Designing a minibinder against a bacterial DUF433 domain-containing protein

Target sequence: MRSRREKVSAPAWARHLTARADVCSGQLCAKGTRVPVAVILDSLAEGASERELLRSYPSLKPVHVRAAIAYAAHLVREEEVVPLVGRADKARREPSRRAG

Starting binder: MSERERLIEEFHDKVMDSLRRGEMDERAYRELSELARRIPRLFESEERRRRFAALAMTIVAALYELAEERAEERRS

Predicted starting complex, target first:
Amino acid sequence: MRSRREKVSAPAWARHLTARADVCSGQLCAKGTRVPVAVILDSLAEGASERELLRSYPSLKPVHVRAAIAYAAHLVREEEVVPLVGRADKARREPSRRAG
Amino acid sequence: MSERERLIEEFHDKVMDSLRRGEMDERAYRELSELARRIPRLFESEERRRRFAALAMTIVAALYELAEERAEERRS
């Protein structure tokens, strides 16, 4: 049976986001929509207003935009915010005897 | 707790407060923008500096847009 873990429940923003394999290829999306969190954040960063964003994606709600921002703040706090392409950058520095 | 970790926590807390209140006055915008510029300088990796700065400025811009719309609604 389900245990009572009220103190470990998901953050408030998490209930408005979802990552389903059959939606957006498993990307984190606004719940009940096909709009990825990345699209929301990128649009705002490019200067789109919330109103413009909601018009472009009629299924999107203001709570989804706030949840996307709260998620981004959570990523900043974790300091492991960036999923990297493995070793994509390949030690940009050349090896040297005086490495350091 | 390092200076970087302390400032990141402050940034996070200010972001969450602004989201909860639906407000971002000029002072709050200035403080968040300053943190978004200061914190990256404390990373050793240029890649992490760029990624952090980009994400942090995205957050600040998004909060600003939300606060502008809430303020406009109050005046209407």
């Amino acid at each position: 049976m389900r245990s009572r873990r009220e103190k470990v429940s998901a953050p408030a923003w998490a209930r408005h986001l979802t990552a389903r394999a059959d939606v957006c290829s498993g990307q984190l999306c606004a719940k009940g929509t096909r709009v990825p969190v990345a699209v929301i954040l990128d649009s705002l960063a490019e200067g789109a207003s919330e109103r413009e964003l909601l018009r472009s994606y009629p299924s999107l709600k203001p709570v989804h935009v706030r949840a996307a921002i709260a998620y981004a703040a959570h990523l900043v706090r974790e300091e492991e915010v960036v999923p990297l392409v493995g070793r994509a950058d390949k030690a940009r520095r050349e090896p040297s005897r005086r490495a350091g | 707790m390092s200076e970087r970790e302390r400032l990141i926590e402050e940034f996070h807390d200010k972001v969450m407060d602004s989201l909860r209140r639906g407000e971002m006055d000029e002072r709050a915008y200035r403080e968040l923008s300053e943190l978004a510029r200061r914190i990256p300088r404390l990373f050793e990796s240029e890649e992490r500096r760029r990624r952090f700065a980009a994400l942090a400025m995205t957050i600040v811009a998004a909060l600003y847009e939300l606060a502008e719309e809430r303020a406009e609604e109050r005046r209407s």

All structures and outcomes below come from computational prediction, so they may differ from what happens in real binding.

Step 1. F11I + A62M + E65Y + L66R ranks far lower than the starting design, which is kept. The variant cannot be placed reliably on the target. Originally, binder Phe11 rests on target Val76, binder Ala62 on Leu44 and Ile69, and binder Leu66 on Glu50, Val65 and Ile69. Added bulk and charge may disrupt this largely nonpolar surface, though no single change can be blamed.

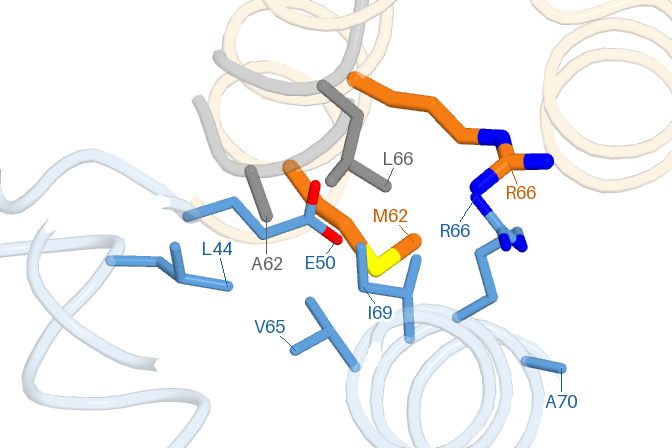
A62M and L66R, overlaid on the earlier pose near target Leu44, Glu50, Val65 and Ile69, with old side chains gray, new ones orange and target residues blue. Throughout, dashed lines are the polar contacts of just the one model drawn; some don't hold up in repeat predictions, and the text doesn't count them.

Step 2. E5Q + R51A ranks higher and becomes the best design so far. In the binder's first helix, Gln5 removes a negative charge that sat close to target Glu79. In its third helix, Arg51 only grazed target Val82 and Pro83, whereas Ala51 settles against Val81. Reduced repulsion, closer packing or both could explain the gain.

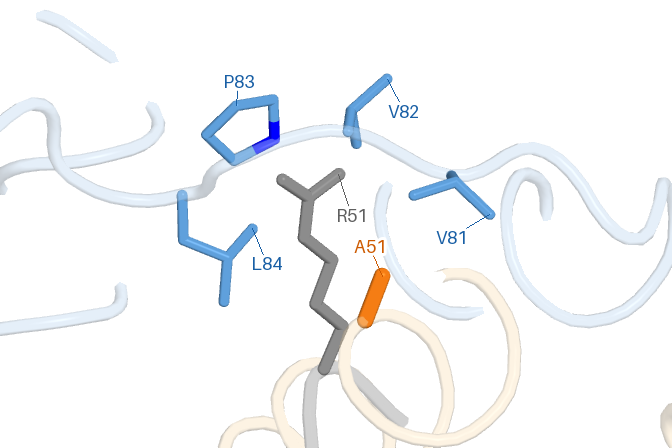
R51A beside target Val81, Val82 and Pro83.

Step 3. The pair F52M + E65R also ranks higher, and both changes are carried forward. The binder's flexible Met52 keeps the contact Phe52 made with target Val76 and reaches Val81 as well. Binder Glu65 simply lay against target Gly47, while Arg65 hydrogen-bonds to that residue's backbone and extends along Ala48 and Ser49. Either change may be responsible.

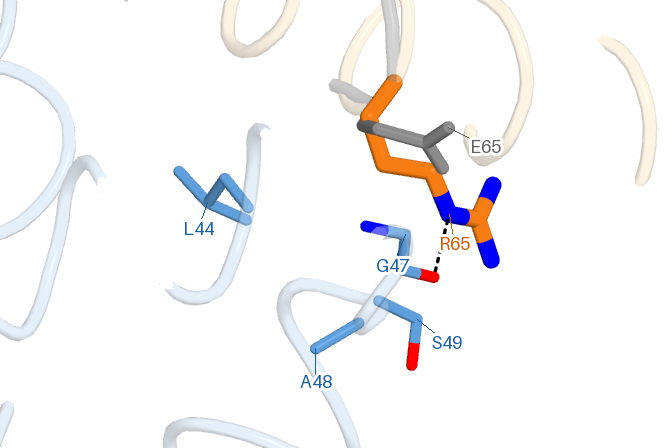
E65R beside the target loop of Gly47, Ala48 and Ser49.

Step 4. With I8V + F43V + M52N + E73D, the design ranks lower and is set aside. Binder Val8 keeps target Arg77 but no longer reaches Val76 or Glu79. Binder Val43 loses the phenylalanine's contact with Glu79, and polar Asn52 gives up close packing on Val76 and Val81. Binder Asp73 retains the salt bridge to target Arg51. New contacts elsewhere apparently cannot offset the thinner packing.

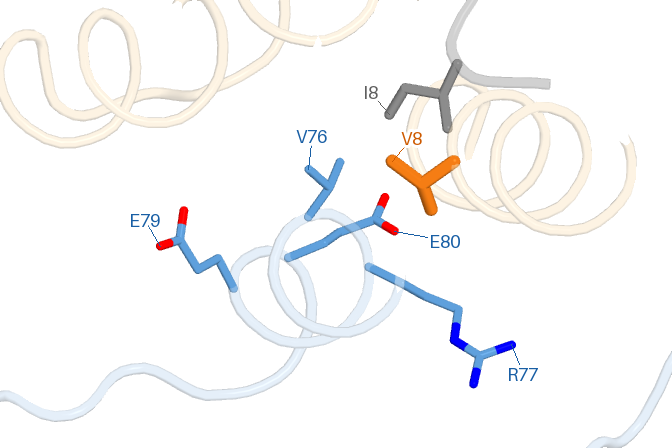
I8V near target Val76, Arg77 and Glu79.

Step 5. E9Y + A51I + M52D + L66D ranks far below the best design so far, with no dependable binding pose. Binder Met52 had covered target Val76 and Val81, and binder Leu66 had touched Val65, Ile69 and Glu50. Aspartate is costly to bury against such surfaces and could also repel Glu50, a plausible cause of the drop.

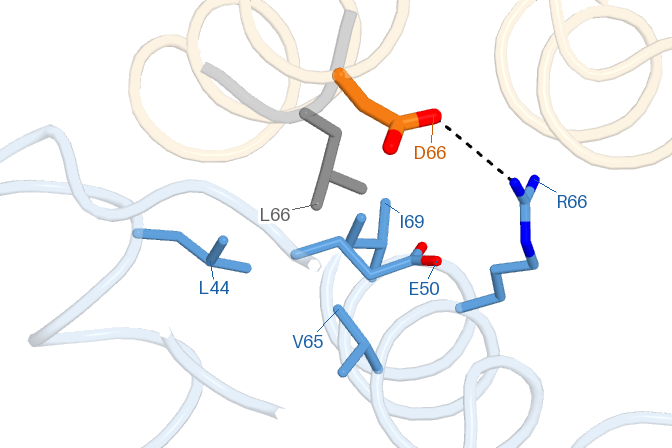
L66D near target Glu50, Val65 and Ile69.

Step 6. R4L + R65Q ranks lower. Binder Leu4 cannot form the salt bridge that Arg4 made with target Glu79. Binder Gln65 only skims the loop from Gly47 to Ser49, losing the backbone hydrogen bond, and binder Met52 slips off target Val81. Both arginines stay, although their separate contributions are unresolved.

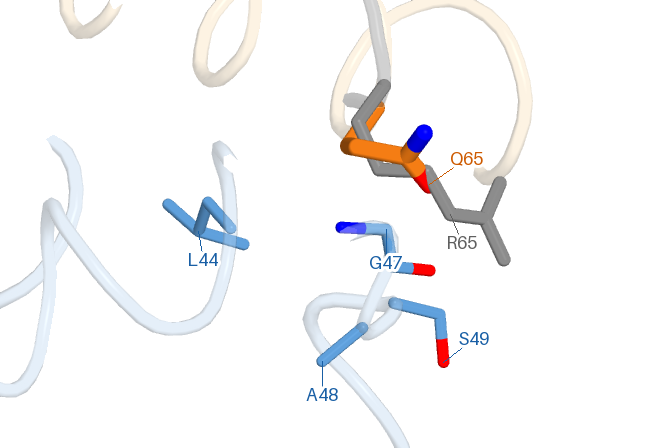
R65Q beside target Leu44, Gly47, Ala48 and Ser49.

Step 7. A much lower rank follows V15Y + A51K + A62L + E69R, and the pose becomes uncertain. Three small binder side chains grow where they met the target: Val15 at Ala73, Ala51 at Val81, and Ala62 at Leu44 and Ile69. Crowding is a likely problem. Binder Glu69, which hydrogen-bonded to the backbone of target Glu50 and Arg51, also reverses its charge.

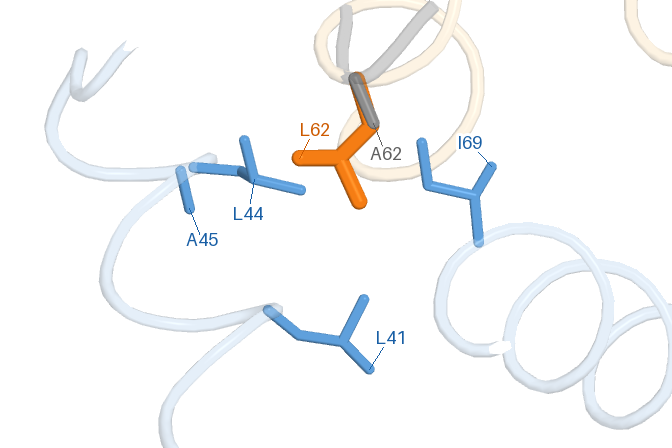
A62L near target Leu44, Ala45 and Ile69.

Step 8. L19V + R65T ranks about level with the best design so far and is not adopted. Binder Val19 keeps target Arg66 and Ile69 but lets go of Ala70. Binder Thr65 trades the arginine's hydrogen bond to Gly47 for one to the backbone of target Leu44. This suggests that a short polar side chain can also serve here if it finds a backbone partner.

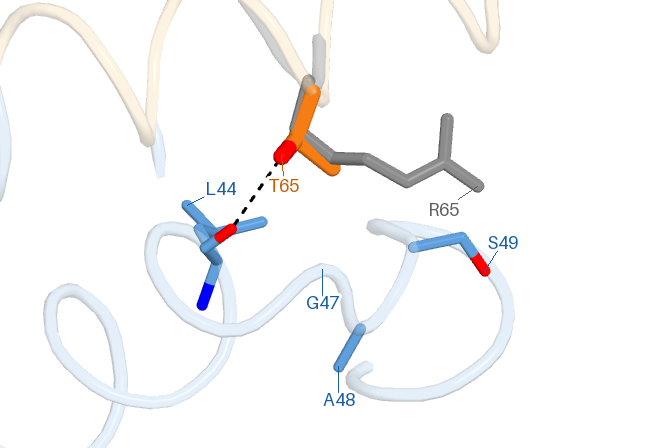
R65T beside target Leu44 and Gly47.

Step 9. V15Q + L55R ranks far lower and yields no trustworthy placement. Binder Leu55 had nestled among target Ala72, Leu75, Val76 and Leu84, all nonpolar and unable to compensate a buried charge. Arginine probably fits poorly there, but the polar glutamine replacing binder Val15, opposite target Ala73, may share the blame.

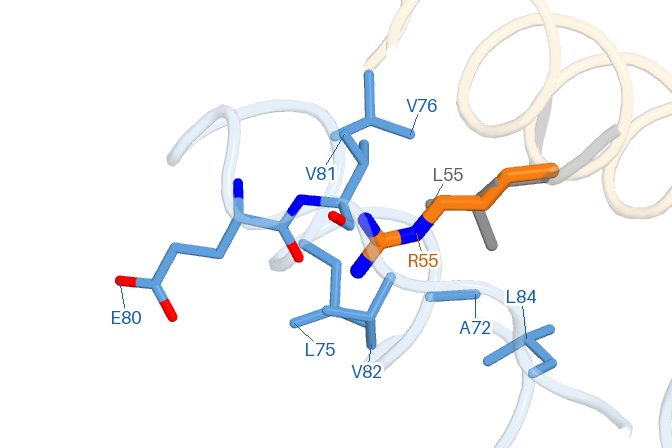
L55R, overlaid on the earlier pose, near target Ala72, Leu75, Val76 and Leu84.

Step 10. The combination L19Y + A51R + R65F + E73W ranks far lower. Binder Tyr19 keeps only Arg66 of the leucine's target partners. At binder positions 51 and 65, the contacts with target Val81 and the Gly47 loop disappear, and binder Trp73 forfeits the salt bridge to target Arg51. Binder Arg4 switches from target Glu79 to Glu80, suggesting that the whole interface has slipped.

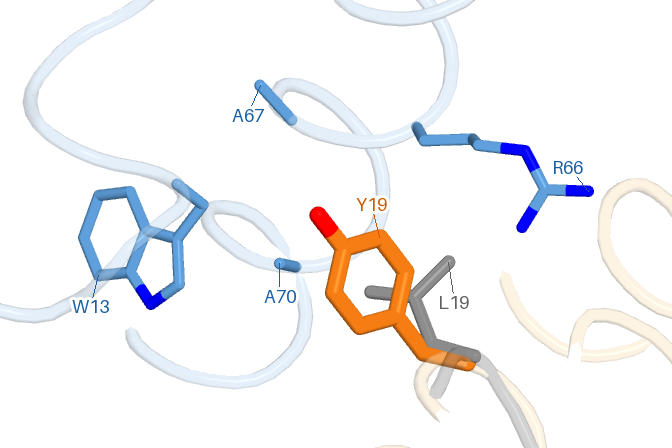
L19Y near target Trp13, Arg66 and Ala70, with the old binder overlaid on the new pose.

Step 11. I59R + L66S ranks far lower too. The binder adopts a different pose, in which neither new residue holds a steady contact. Its Ile59 had rested on target Ala72, and its Leu66 on Glu50, Val65 and Ile69. Replacing both with polar residues likely removes much of the third helix's hydrophobic grip.

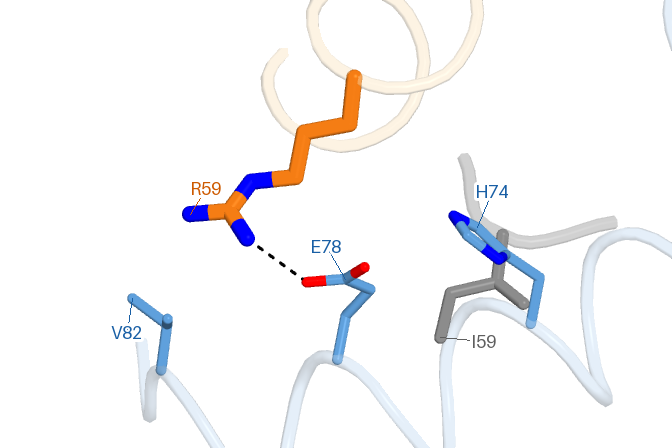
I59R near target His74, Glu78 and Val82, with the old binder overlaid on the new pose.

Step 12. For I59V + R65Y, the rank is far lower. Binder Val59 still touches target Ala72, and Tyr65 still touches Gly47, but without the arginine's hydrogen bond or its reach to Ala48 and Ser49. Binder Arg48 also loses its bond to the backbone of target Glu79. These modest losses do not fully explain so large a drop.

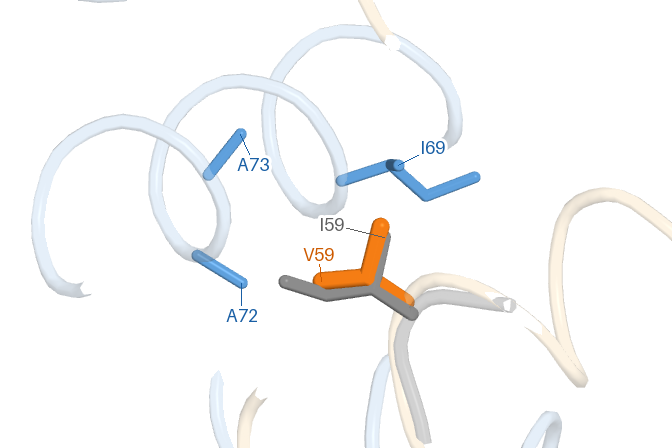
I59V near target Ile69, Ala72 and Ala73, with the old binder overlaid on the new pose.

Step 13. V15Y + A62D ranks far lower. The binder moves to another pose, losing the contacts of position 15 with target Ala73 and of position 62 with Leu44 and Ile69. A large ring at the first site and a charge against the hydrophobic second site could each make the original fit unfavorable.

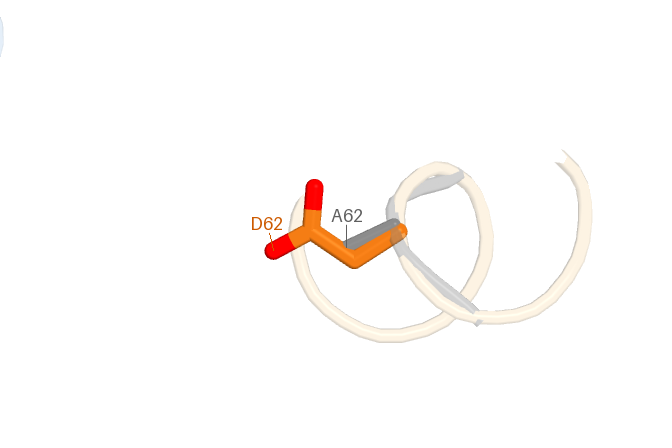
A62D, with the old binder overlaid on the new pose and no target residue near enough to draw.

Step 14. The variant E9D + A62Y + R65W + E69Q ranks much lower. Binder Asp9 forms a salt bridge with target Arg77, Gln69 hydrogen-bonds to Arg51, and Tyr62 spreads across Leu44, Val65, Arg66 and Ile69 while hydrogen-bonding to Glu50. However, binder Trp65 leaves the Gly47 loop, Leu63 loses target Ile69, and Leu66 loses Glu50. The tyrosine may gain its contacts at its neighbors' expense.

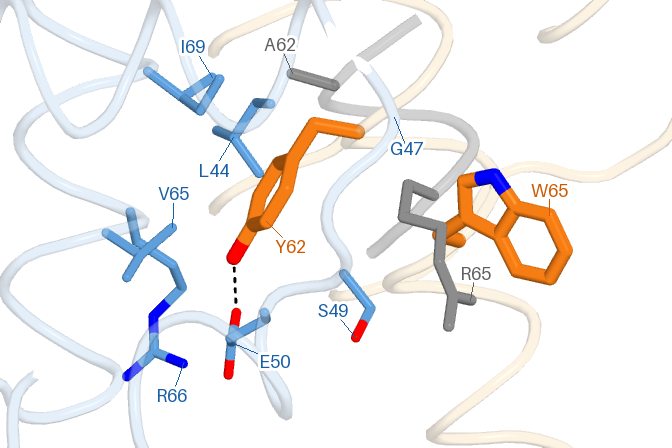
A62Y and R65W near target Leu44, Gly47, Glu50 and Ile69.

Step 15. R48A + L63F ranks far lower. Binder Ala48 gives up the hydrogen bond to the backbone of target Glu79 and only brushes Val81. Binder Phe63 touches target Ile69 as the leucine did, while binder Leu66 loses Val65. The ring may fit awkwardly, but the contacts leave the size of the loss unexplained.

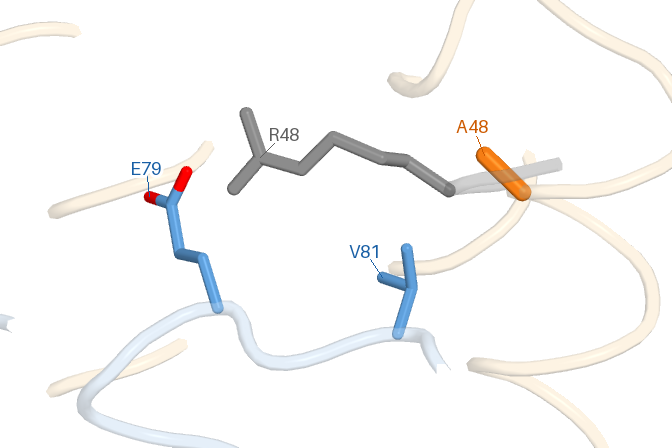
R48A near target Glu79 and Val81.

Step 16. Q5L + V15E falls to a far lower rank. The pose changes, and neither new residue stays on the target. Binder Gln5 was only marginally in contact with target Glu79, so the likelier cause is putting a charge at binder position 15, where valine sat against target Ala73.

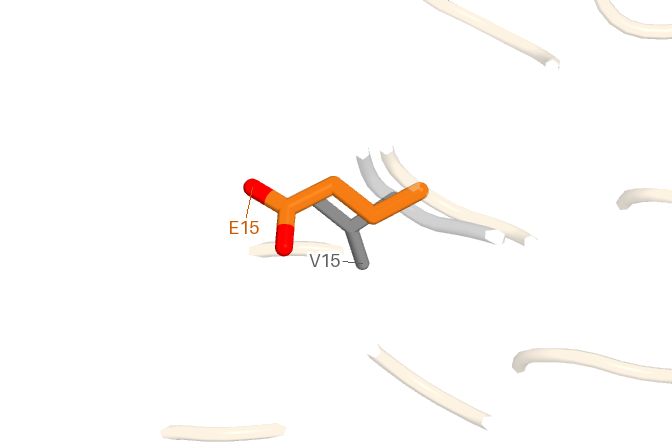
V15E, with the old binder overlaid on the new pose and no target residue within drawing range.

Step 17. Q5R + V15A + R48E + A56M ranks higher and becomes the best design so far. Binder Arg5 forms a salt bridge with target Glu79 and hydrogen-bonds to the backbone of Arg77, despite that residue's like charge. Binder Met56 reaches target Val76, where the alanine made no steady contact. Binder Glu48 exchanges the bond to Glu79 for packing on Val82, and Ala15 withdraws from Ala73, so neither old contact is indispensable. Arg5 and Met56 are plausible sources of the gain, but neither is tested alone.

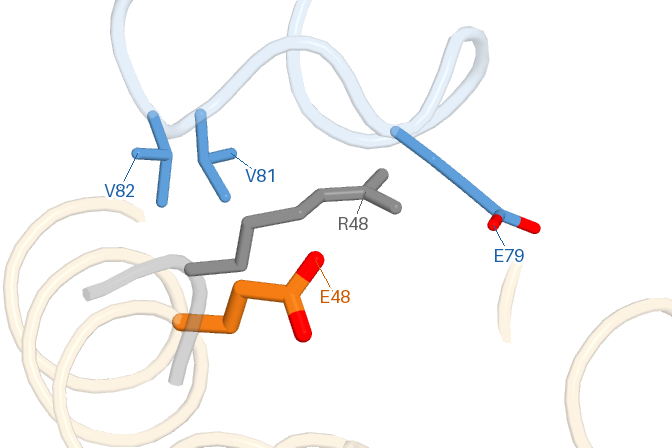
R48E near target Glu79, Val81 and Val82.

Step 18. H12Y + E46P leaves the rank essentially unchanged and is not carried forward. Binder Tyr12 lies against target Ala73 and Arg77 just as the histidine did, so either ring seems to suit the site. Binder position 46 has no lasting target contact before or after, and binder Arg65 loses its touch on target Ser49.

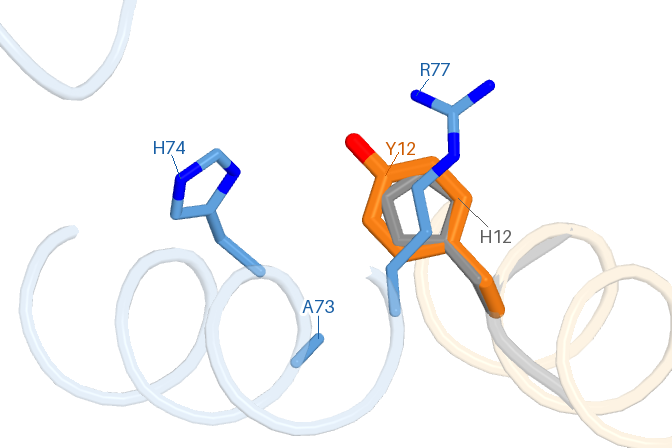
H12Y beside target Ala73, His74 and Arg77.

The best design overall comes from step 17. It ranks far higher than the start, has a confidently predicted interface, and carries E5R + V15A + R48E + R51A + F52M + A56M + E65R.

Final binder: MSERRRLIEEFHDKAMDSLRRGEMDERAYRELSELARRIPRLFESEEERRAMAALMMTIVAALYRLAEERAEERRS

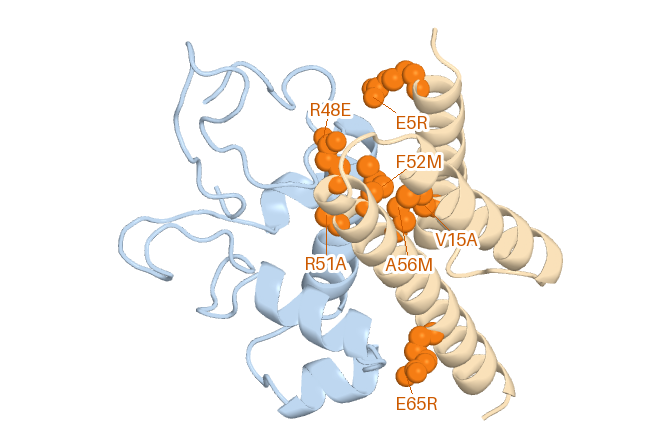
The final complex, with the target pale blue, the binder pale orange and side chains that differ from the start as orange spheres.

The predictions favor a binder that covers the target's helical face from Ile69 to Val76, together with Leu44 and Val81, using nonpolar side chains. On the binder, these are Ile8, Phe11, Met52, Leu55 and Met56 around target Val76, Ile59 at Ala72 and Ala73, and Leu19 and Leu63 at Ile69. Leucine is also favored at binder position 66. Small residues suit binder positions 15, 51 and 62, while position 12 accepts histidine or tyrosine.

At the edges, the predictions favor matched polar groups: binder Arg4 and Arg5 for target Glu79, binder Glu9 for Arg77, and acidic residues such as binder Glu69 for target Arg51. Binder position 65 does best with a side chain that hydrogen-bonds to the target backbone at Gly47 or Leu44, as arginine and threonine do.

The predictions argue against charges at binder positions 15, 52, 55, 59, 62 and 66, larger residues at 15 and 62, and aromatic rings at 65. Since every step combines changes, these preferences are inferred from patterns and are not established for individual residues.